# Editing a helical minibinder against an IrrE N-terminal-like domain-containing protein

The starting design was an 80-residue helical minibinder that laid its second helix across strands and neighbouring loops of the target, an IrrE N-terminal-like domain-containing protein. All structures and binding effects described here were predicted by computation, not measured in a laboratory.

Target sequence: MDIKAAVKQLTHKHKTNNPYELAQLLNIIVMYAELGSTWGYFTTYKRSKFIIINQNISEELQAYTCAHELGHSVLHKGVSTPFLKAHTLFSIDKIERQANTFAVELLLPDELLQQYPETSIHRFADMVGVPMGLEVLKK

Starting design: SKTLKRIKTLRKETKKLREKVKNGPLTMEAIKKLAYYMVVAEDFAQRNLSPEEAAELALFQADIAELDKAIDEKEAEEAQ

Folding the sequences together gives this model.
């Protein structure tokens, strides 16, 4: 599965890499809830798609969470997916690794990195909400 | 506890919404609330709950199931 290509196709089609804008364009309802240590979740009920985001995490992490759950909606259609949490963020689970790769490719597009070659990917990851260590997923 | 009080409040909200669904038209807001309650209940299920909190959660999950059923019944009625 070529996740980078899927992200590029999506962002080219819709002219944005903003996960909230993409969710809206894909008819995915984004909601906020108090979720304790859970960052977010993607689910389908009654033929509607939902991304539920923890209201008590940083705005940057909320954006990452939205991008991760958006990855599930795009890559894992019809599959039950797990809750996103800090302690499972680096899971070896294929579905979670793919959703993380999707989020990283979406939030750190090649064009951004090429435009500012003197700025490290780690600094960009911090700025856009990619959790420390996940920027290694960028290809 | 704060968790127990929140679960009890969510149960009251769920029961009120179920009655609203039975007595009026089905709305997208009801479906959003169902999704919200289901996700919050699953989040509580992952926590280390006291026996009292776990018992209240089980009752909340039953209330959610009754709301889900009421929504399904209303959807079927409106599709006719």
């Amino acid at each position: 599965m070529d996740i980078k290509a899927a992200v590029k196709q999506l962002t080219h089609k819709h002219k944005t890499n903003n996960p909230y804008e993409l969710a809206q364009l894909l008819n995915i309802i984004v909601m906020y809830a108090e979720l304790g240590s859970t960052w977010g979740y993607f689910t389908t009920y009654k033929r509607s798609k939902f991304i539920i985001i923890n209201q008590n995490i940083s705005e940057e992490l909320q954006a990452y969470t939205c991008a991760h759950e958006l990855g599930h909606s795009v890559l894992h259609k019809g599959v039950s997916t797990p809750f996103l949490k800090a302690h499972t963020l680096f899971s070896i689970d294929k579905i979670e690794r793919q959703a993380n790769t999707f989020a990283v490719e979406l939030l750190l597009p090649d064009e951004l990195l090429q435009q500012y070659p003197e700025t490290s990917i780690h600094r960009f990851a911090d700025m856009v909400g990619v959790p420390m260590g996940l920027e290694v997923l960028k290809k | 506890s704060k968790t127990l009080k929140r679960i009890k409040t969510l149960r009251k909200e769920t029961k009120k919404l179920r009655e609203k669904v039975k007595n009026g038209p089905l709305t997208m807001e009801a479906i959003k609330k169902l999704a919200y309650y289901m996700v919050v209940a699953e989040d509580f299920a992952q926590r280390n709950l006291s026996p009292e909190e776990a018992a209240e959660l089980a009752l909340f999950q039953a209330d959610i199931a009754e709301l889900d059923k009421a929504i399904d019944e209303k959807e079927a009625e409106e599709a006719q």

Along the binder's helix 2, I31 rested against target K46, K32 against I29 and M31, A35 against Y45 and F50, Y36 against A33, and M38 against Y45. Further on, binder V39 met target Y41, I52 and F83, and binder E42 also touched F83. Binder D43 lay against target L35 and hydrogen-bonded to T38, while binder Q46 hydrogen-bonded to target K85.

The other helices supplied charge pairs. On helix 1, R6 formed a salt bridge with target E34. On helix 3, D68 and D72 paired with target K46, and E75 with target R47.

## Trial 1: M to E at position 38

Changing M to E at position 38 caused a large predicted loss, and the edit was dropped. The methionine had rested on target Y45, whereas the glutamate variant could not be placed on the target with confidence. A carboxylate is costly to remove from water and was probably a poor substitute for a nonpolar chain against an aromatic ring.

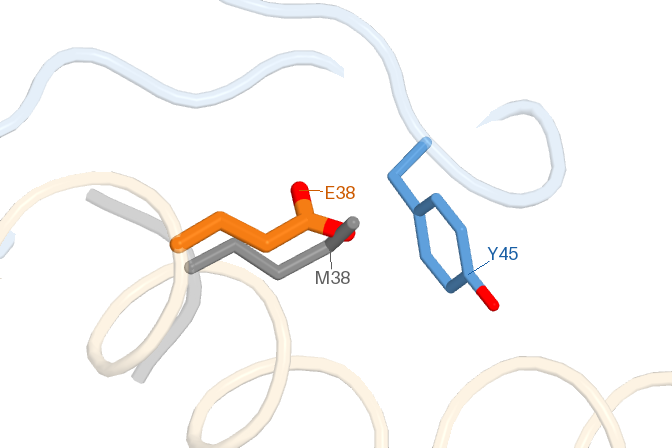
M to E at position 38 beside target Y45, with the old side chain in gray, the new one in orange and the target in blue. Here and below, any dashes link polar atoms that lie close in one sampled model; the text goes by what most predictions agree on, which may be fewer bonds.

## Trial 2: A to I at position 35 and D to Y at position 43

Combining A to I at position 35 with D to Y at position 43 reduced predicted binding, so neither was kept. The isoleucine retained alanine's partners, target Y45 and F50. The tyrosine lay against target L35 and G36 but lacked aspartate's hydrogen bond to T38. Binder R6 loosened its hold on target E34 and binder V39 left F83, although new contacts formed at target Y45 and K46. The added bulk may have shifted the binder, with either edit responsible.

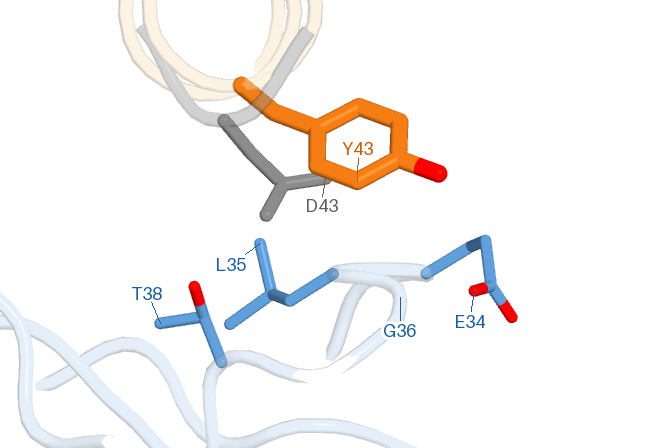
D to Y at position 43, with target E34, L35, G36 and T38.

## Trial 3: R to Q at position 47

Predicted binding was essentially unchanged by R to Q at position 47, and the edit was not adopted. In the loop after helix 2, the arginine had only grazed target L35 and G36, and glutamine still brushed G36. Binder D43 gained a hydrogen bond to the G36 backbone, with no evident net benefit.

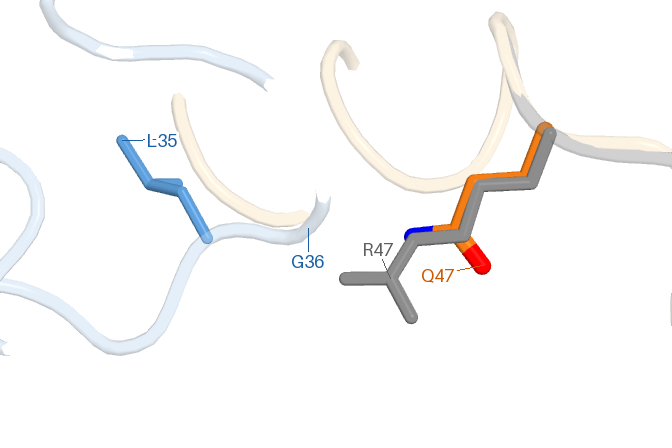
R to Q at position 47, near target L35 and G36.

## Trial 4: Q to D at position 46 and D to K at position 72

Q to D at position 46, together with D to K at position 72, gave a large predicted loss, and both were discarded. The original residues had hydrogen-bonded to target K85 and paired with target K46, respectively. No reliable complex emerged for the variant. Repulsion between the new lysine and target K46 is plausible, but the two edits were not separated.

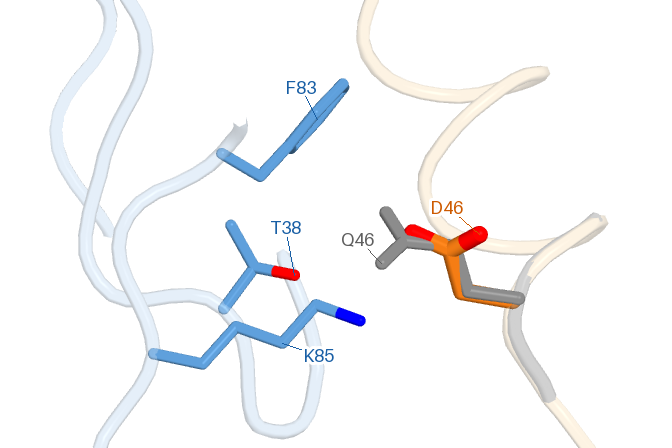
Q to D at position 46, overlaid on the earlier design's pose, with target T38, F83 and K85.

## Trial 5: I to R at position 31 and K to E at position 32

With I to R at position 31 and K to E at position 32, predicted binding was reduced, and the starting design stayed in place. Arginine gave up isoleucine's packing against target K46 and only skimmed F50. Glutamate kept lysine's contact with target I29 but exchanged M31 for F50. Lost packing or a positive charge near target K46 could explain the result, though the glutamate may also have contributed.

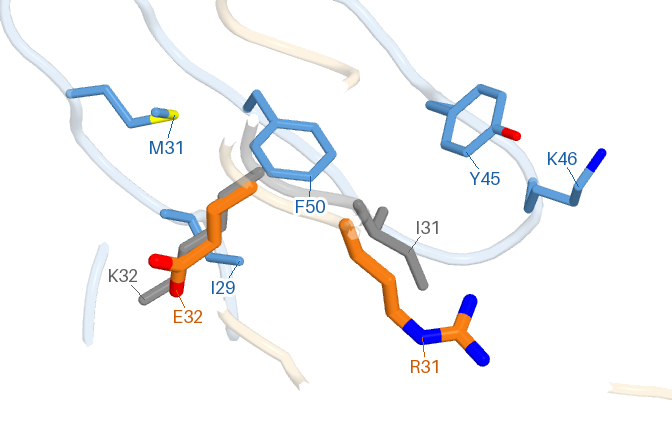
K to E at position 32 and I to R at position 31, with target I29, M31, Y45, K46 and F50.

## Trial 6: R to A at position 47

R to A at position 47 brought a predicted loss and was set aside. Arginine's faint contacts with target L35 and G36 disappeared, while binder D43 again gained a hydrogen bond to the G36 backbone. Since glutamine had been tolerated, a longer polar side chain may suit this loop, but the contacts explain little.

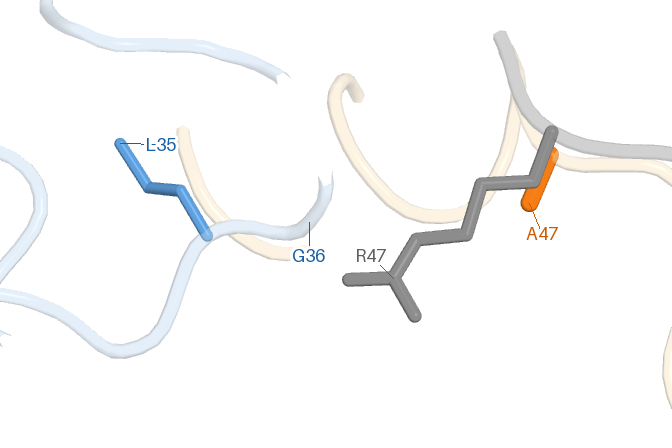
R to A at position 47, beside target L35 and G36.

## Trial 7: R to E at position 6 and E to D at position 42

Pairing R to E at position 6 with E to D at position 42 sharply reduced predicted binding, and neither was retained. R6 had held target E34 through a salt bridge, packing and a backbone hydrogen bond, and E42 had touched target F83. The variant's placement was uncertain. An acid facing E34 probably replaced attraction with repulsion, although shortening residue 42 may have mattered too.

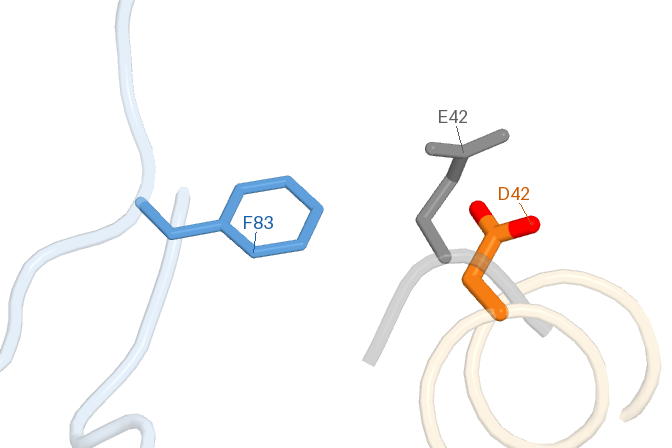
E to D at position 42, next to target F83.

## Trial 8: Q to S at position 46

Changing Q to S at position 46 produced a predicted loss, so glutamine stayed. Its hydrogen bond to target K85 gave way to a glancing contact. Serine can also form hydrogen bonds, but was probably too short to make this one from the end of helix 2.

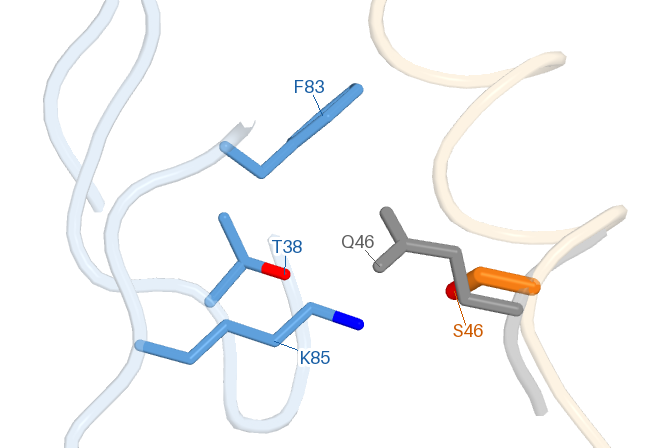
Q to S at position 46, with target T38, F83 and K85.

## Trial 9: Y to E at position 36 and I to E at position 71

Y to E at position 36 and I to E at position 71 led to a large predicted loss and were dropped. Y36 had covered target A33, while I71 on helix 3 had scarcely reached target K46. The variant had no dependable bound arrangement. Replacing a ring with a charge over nonpolar A33 is a likely cause, though it was not tested alone.

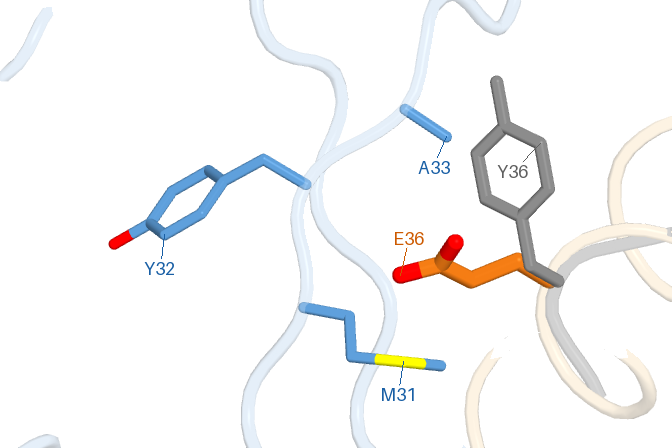
Y to E at position 36, superimposed on the earlier design's pose, with target M31, Y32 and A33.

## Trial 10: E to W at position 42 and E to Q at position 75

E to W at position 42, combined with E to Q at position 75, improved predicted binding. This became the best design so far, and both edits were carried forward.

Tryptophan lay against target P82, where glutamate had touched F83. Glutamine traded the salt bridge with target R47 for packing and a hydrogen bond with target K46. Elsewhere, binder D43 added hydrogen bonds to target Y41 and the G36 backbone, binder I31 reached target Y45, and binder V39 lost F83. An aromatic ring suits a proline surface and may have helped reseat helix 2, but the gain can only be assigned to the pair.

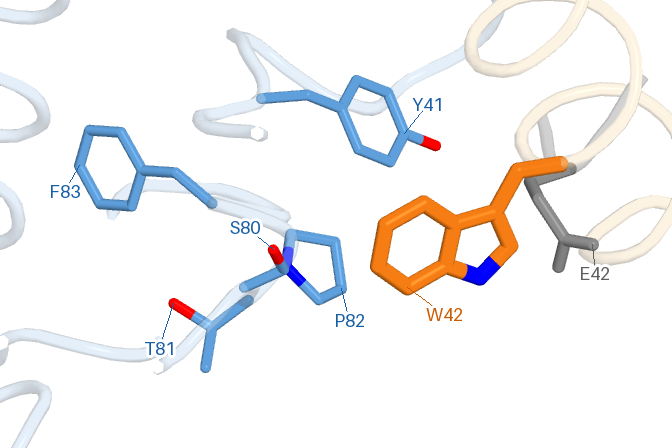
E to W at position 42, with target Y41, S80, T81, P82 and F83.

## Trial 11: D to N at position 43

Against the new best design so far, D to N at position 43 gave a large predicted loss and was not kept. Aspartate had nestled against target L35 and Y41, hydrogen-bonding to T38, Y41 and the G36 backbone. With asparagine, no convincing complex was found. The two are nearly the same size, which suggests that the site depended on the charge or on having two acceptor oxygens.

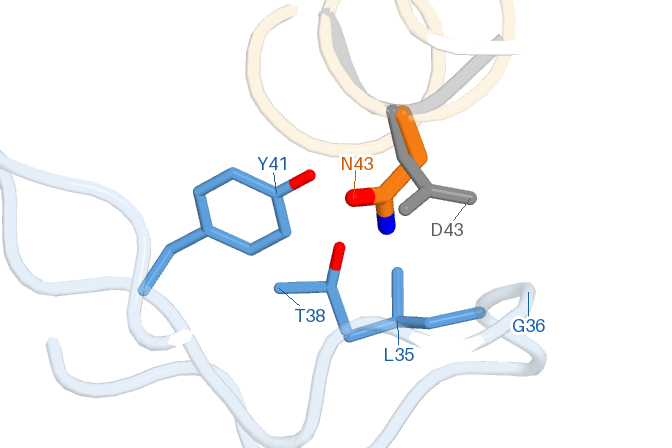
D to N at position 43, laid over the earlier design's pose, with target L35, G36, T38 and Y41.

## Trial 12: V to L at position 39

Predicted binding was greatly reduced by V to L at position 39, so valine remained. It had fitted against target Y41 and I52, and the leucine variant could not be positioned reliably. Leucine is also nonpolar but reaches further, and may have held the helix away from the target's strands.

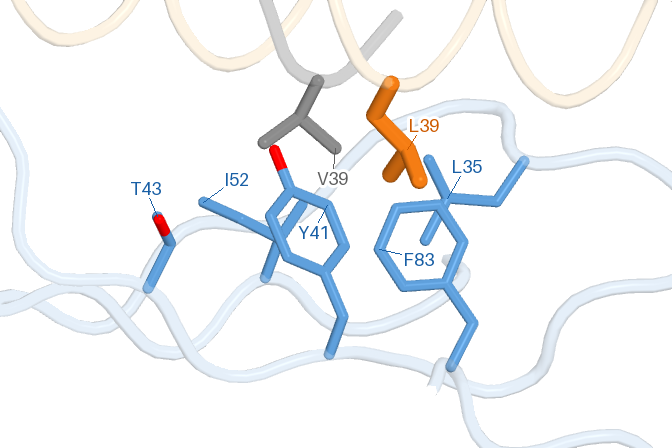
V to L at position 39, among target L35, Y41, T43, I52 and F83.

## Trial 13: R to L at position 6 and A to L at position 35

R to L at position 6 with A to L at position 35 caused a large predicted loss, and both were rejected. R6 had paired with target E34, and A35 had sat against target F50. The variant's binding mode was unresolved. Leucine cannot replace arginine's polar bonds, and at position 35 it may have crowded the strand surface.

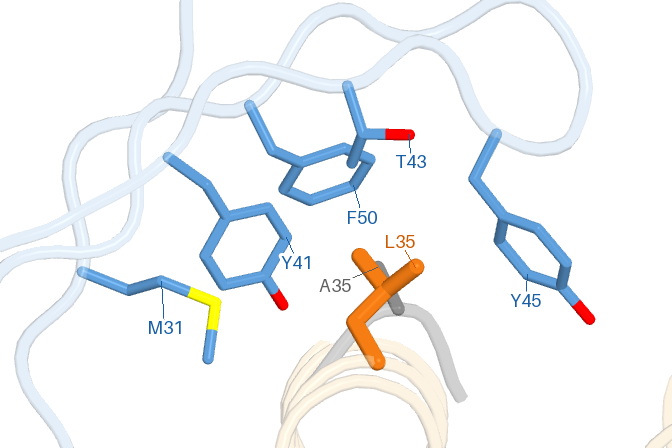
A to L at position 35, with target M31, Y41, T43, Y45 and F50.

## Trial 14: D to Y at position 68

Changing D to Y at position 68 strongly reduced predicted binding, and the edit went no further. In the best design so far, this helix 3 aspartate touched and hydrogen-bonded to target Y45. No trustworthy placement was obtained with tyrosine, which may have been too bulky and also removed a negative charge near target K46.

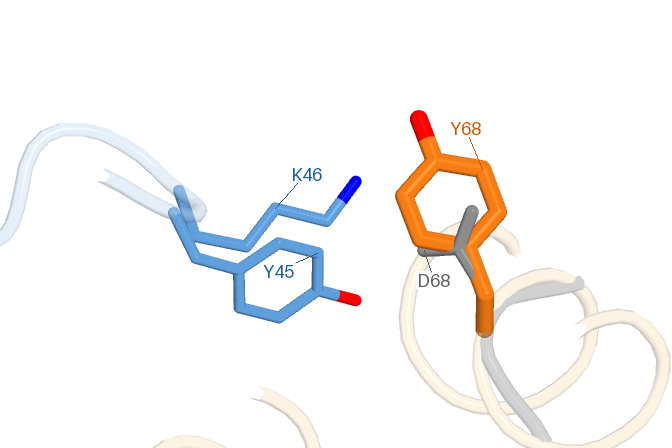
D to Y at position 68, overlaid on the earlier design's pose, with target Y45 and K46.

## Trial 15: M to I at position 38 and D to Y at position 43

M to I at position 38 plus D to Y at position 43 resulted in a large predicted loss, and neither was adopted. The edits altered both the packing against target Y45 and the residue bonded to target G36, T38 and Y41, leaving the complex uncertain. Tyrosine had accompanied a smaller loss in trial 2, when aspartate's network was less developed, but the partner edit also differed.

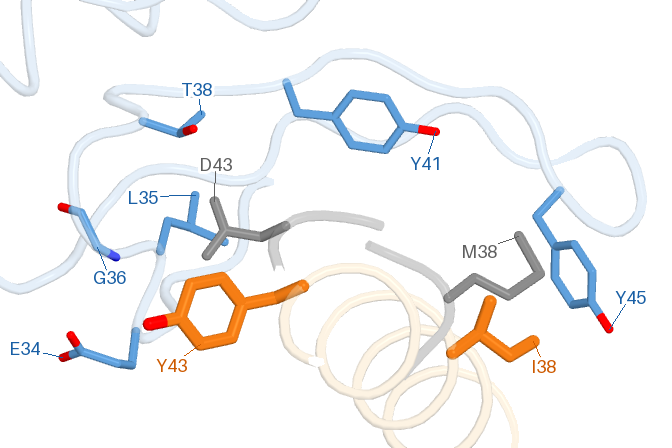
D to Y at position 43 and M to I at position 38, with target E34, L35, G36, T38, Y41 and Y45.

## Trial 16: D to H at position 43

D to H at position 43 gave a large predicted loss and was discarded. The variant found no well-defined position on the target. Histidine can form hydrogen bonds, but its larger, mostly neutral ring probably could not reproduce aspartate's bonds to target G36, T38 and Y41.

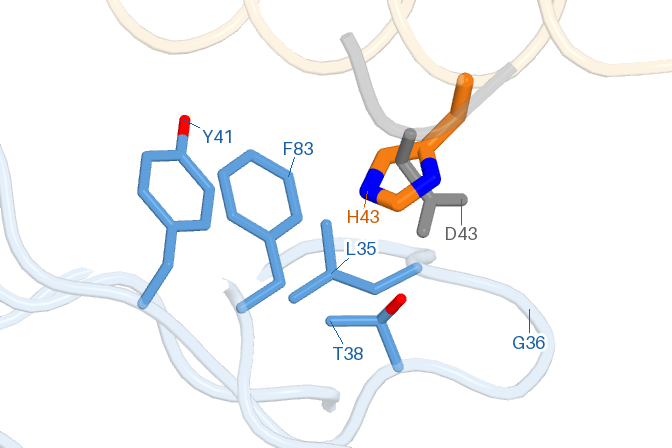
D to H at position 43, with target L35, G36, T38, Y41 and F83.

## Trial 17: K to S at position 32 and V to I at position 39

After K to S at position 32 and V to I at position 39, predicted binding was much reduced, and both were dropped. K32 had stretched across target I29 and F50, and V39 had met target Y41 and I52. The new contacts could not be modelled with confidence. Serine lacks lysine's long hydrocarbon stem, and isoleucine may have overfilled valine's space, so either could account for the loss.

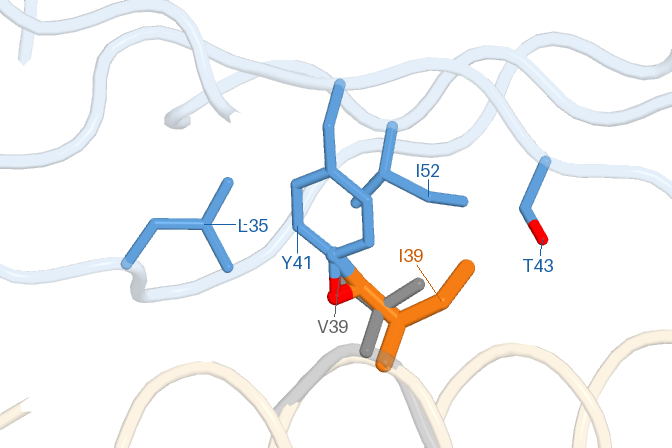
V to I at position 39, with target L35, Y41, T43 and I52.

## Trial 18: D to M at position 43

A large predicted loss followed D to M at position 43, and aspartate stayed. No credible bound structure emerged. Methionine could in principle lie against target L35 and Y41, but it offers little to replace the carboxylate's hydrogen bonds, which probably mattered more here.

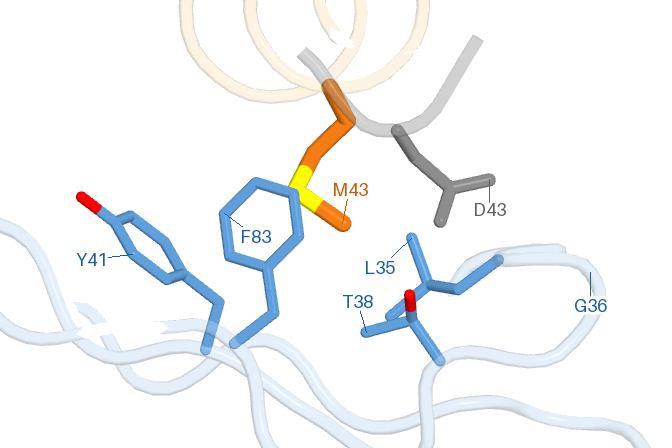
D to M at position 43, beside target L35, G36, T38, Y41 and F83.

## Trial 19: I to H at position 71

I to H at position 71 yielded a predicted gain and was kept. Isoleucine had only brushed target Y45 and K46, whereas histidine settled against K46, and binder A35 regained contact with Y45. A flat, polar ring may suit this spot beside a lysine better than a branched hydrocarbon does.

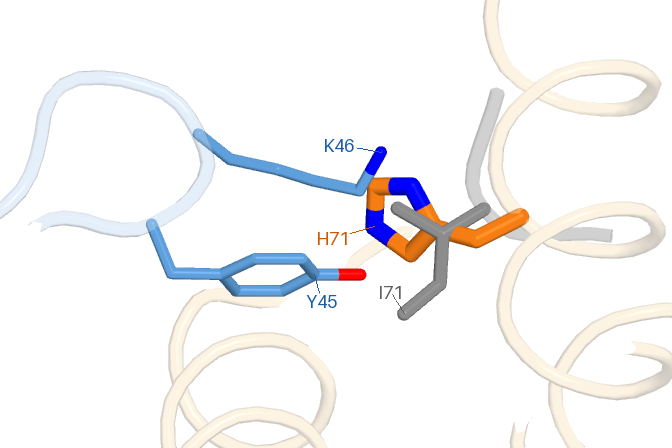
I to H at position 71, with target Y45 and K46.

## The final design: E to W at position 42, I to H at position 71 and E to Q at position 75

The design from trial 19 was the best overall, with a large predicted gain over the start and a confidently modelled interface.

Final design: SKTLKRIKTLRKETKKLREKVKNGPLTMEAIKKLAYYMVVAWDFAQRNLSPEEAAELALFQADIAELDKAHDEKQAEEAQ

In this model, binder W42 rested on target T81 rather than P82, and binder Q46 and Q75 were no longer among the interface contacts. The earlier partners of these residues should therefore be treated as tentative.

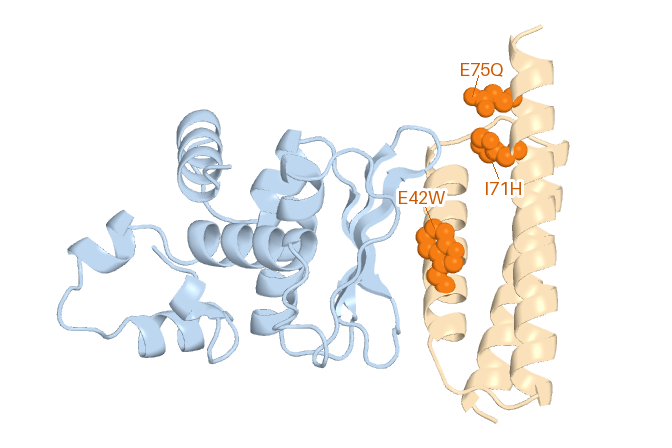
The whole final complex, with the target in pale blue, the binder in pale orange and the side chains that differ from the start as orange spheres.

## What this target wants from a binder

The predictions favor a closely fitted, largely nonpolar helix face over the target's strands. Binder I31, L34, A35 and M38 gathered around target Y45, with the stem of K32 on target I29 and F50, and Y36 on target A33. Against target Y41 and I52, position 39 favored compact valine, with even leucine giving a large predicted loss.

Around that face, they favor specific polar partners. Aspartate at position 43, bonded to target G36, T38 and Y41, had the strongest support, since N, H and M each brought a large predicted loss alone. Target Y45 and K46 were well served by acidic D68 and D72 with H71 between them, and position 46 preferred glutamine to serine. Arginine at position 6 opposite target E34, tryptophan at 42 and glutamine at 75 also appeared favorable, although, as with D72, the evidence came only from paired edits.

The predictions argue against an acid at position 38, extra bulk at 39 or 68, loss of the carboxylate at 43, and trimming binder residues 46 or 47 to very short side chains. Less directly, they also discourage enlarging position 35 or placing like charges opposite target E34 and K46.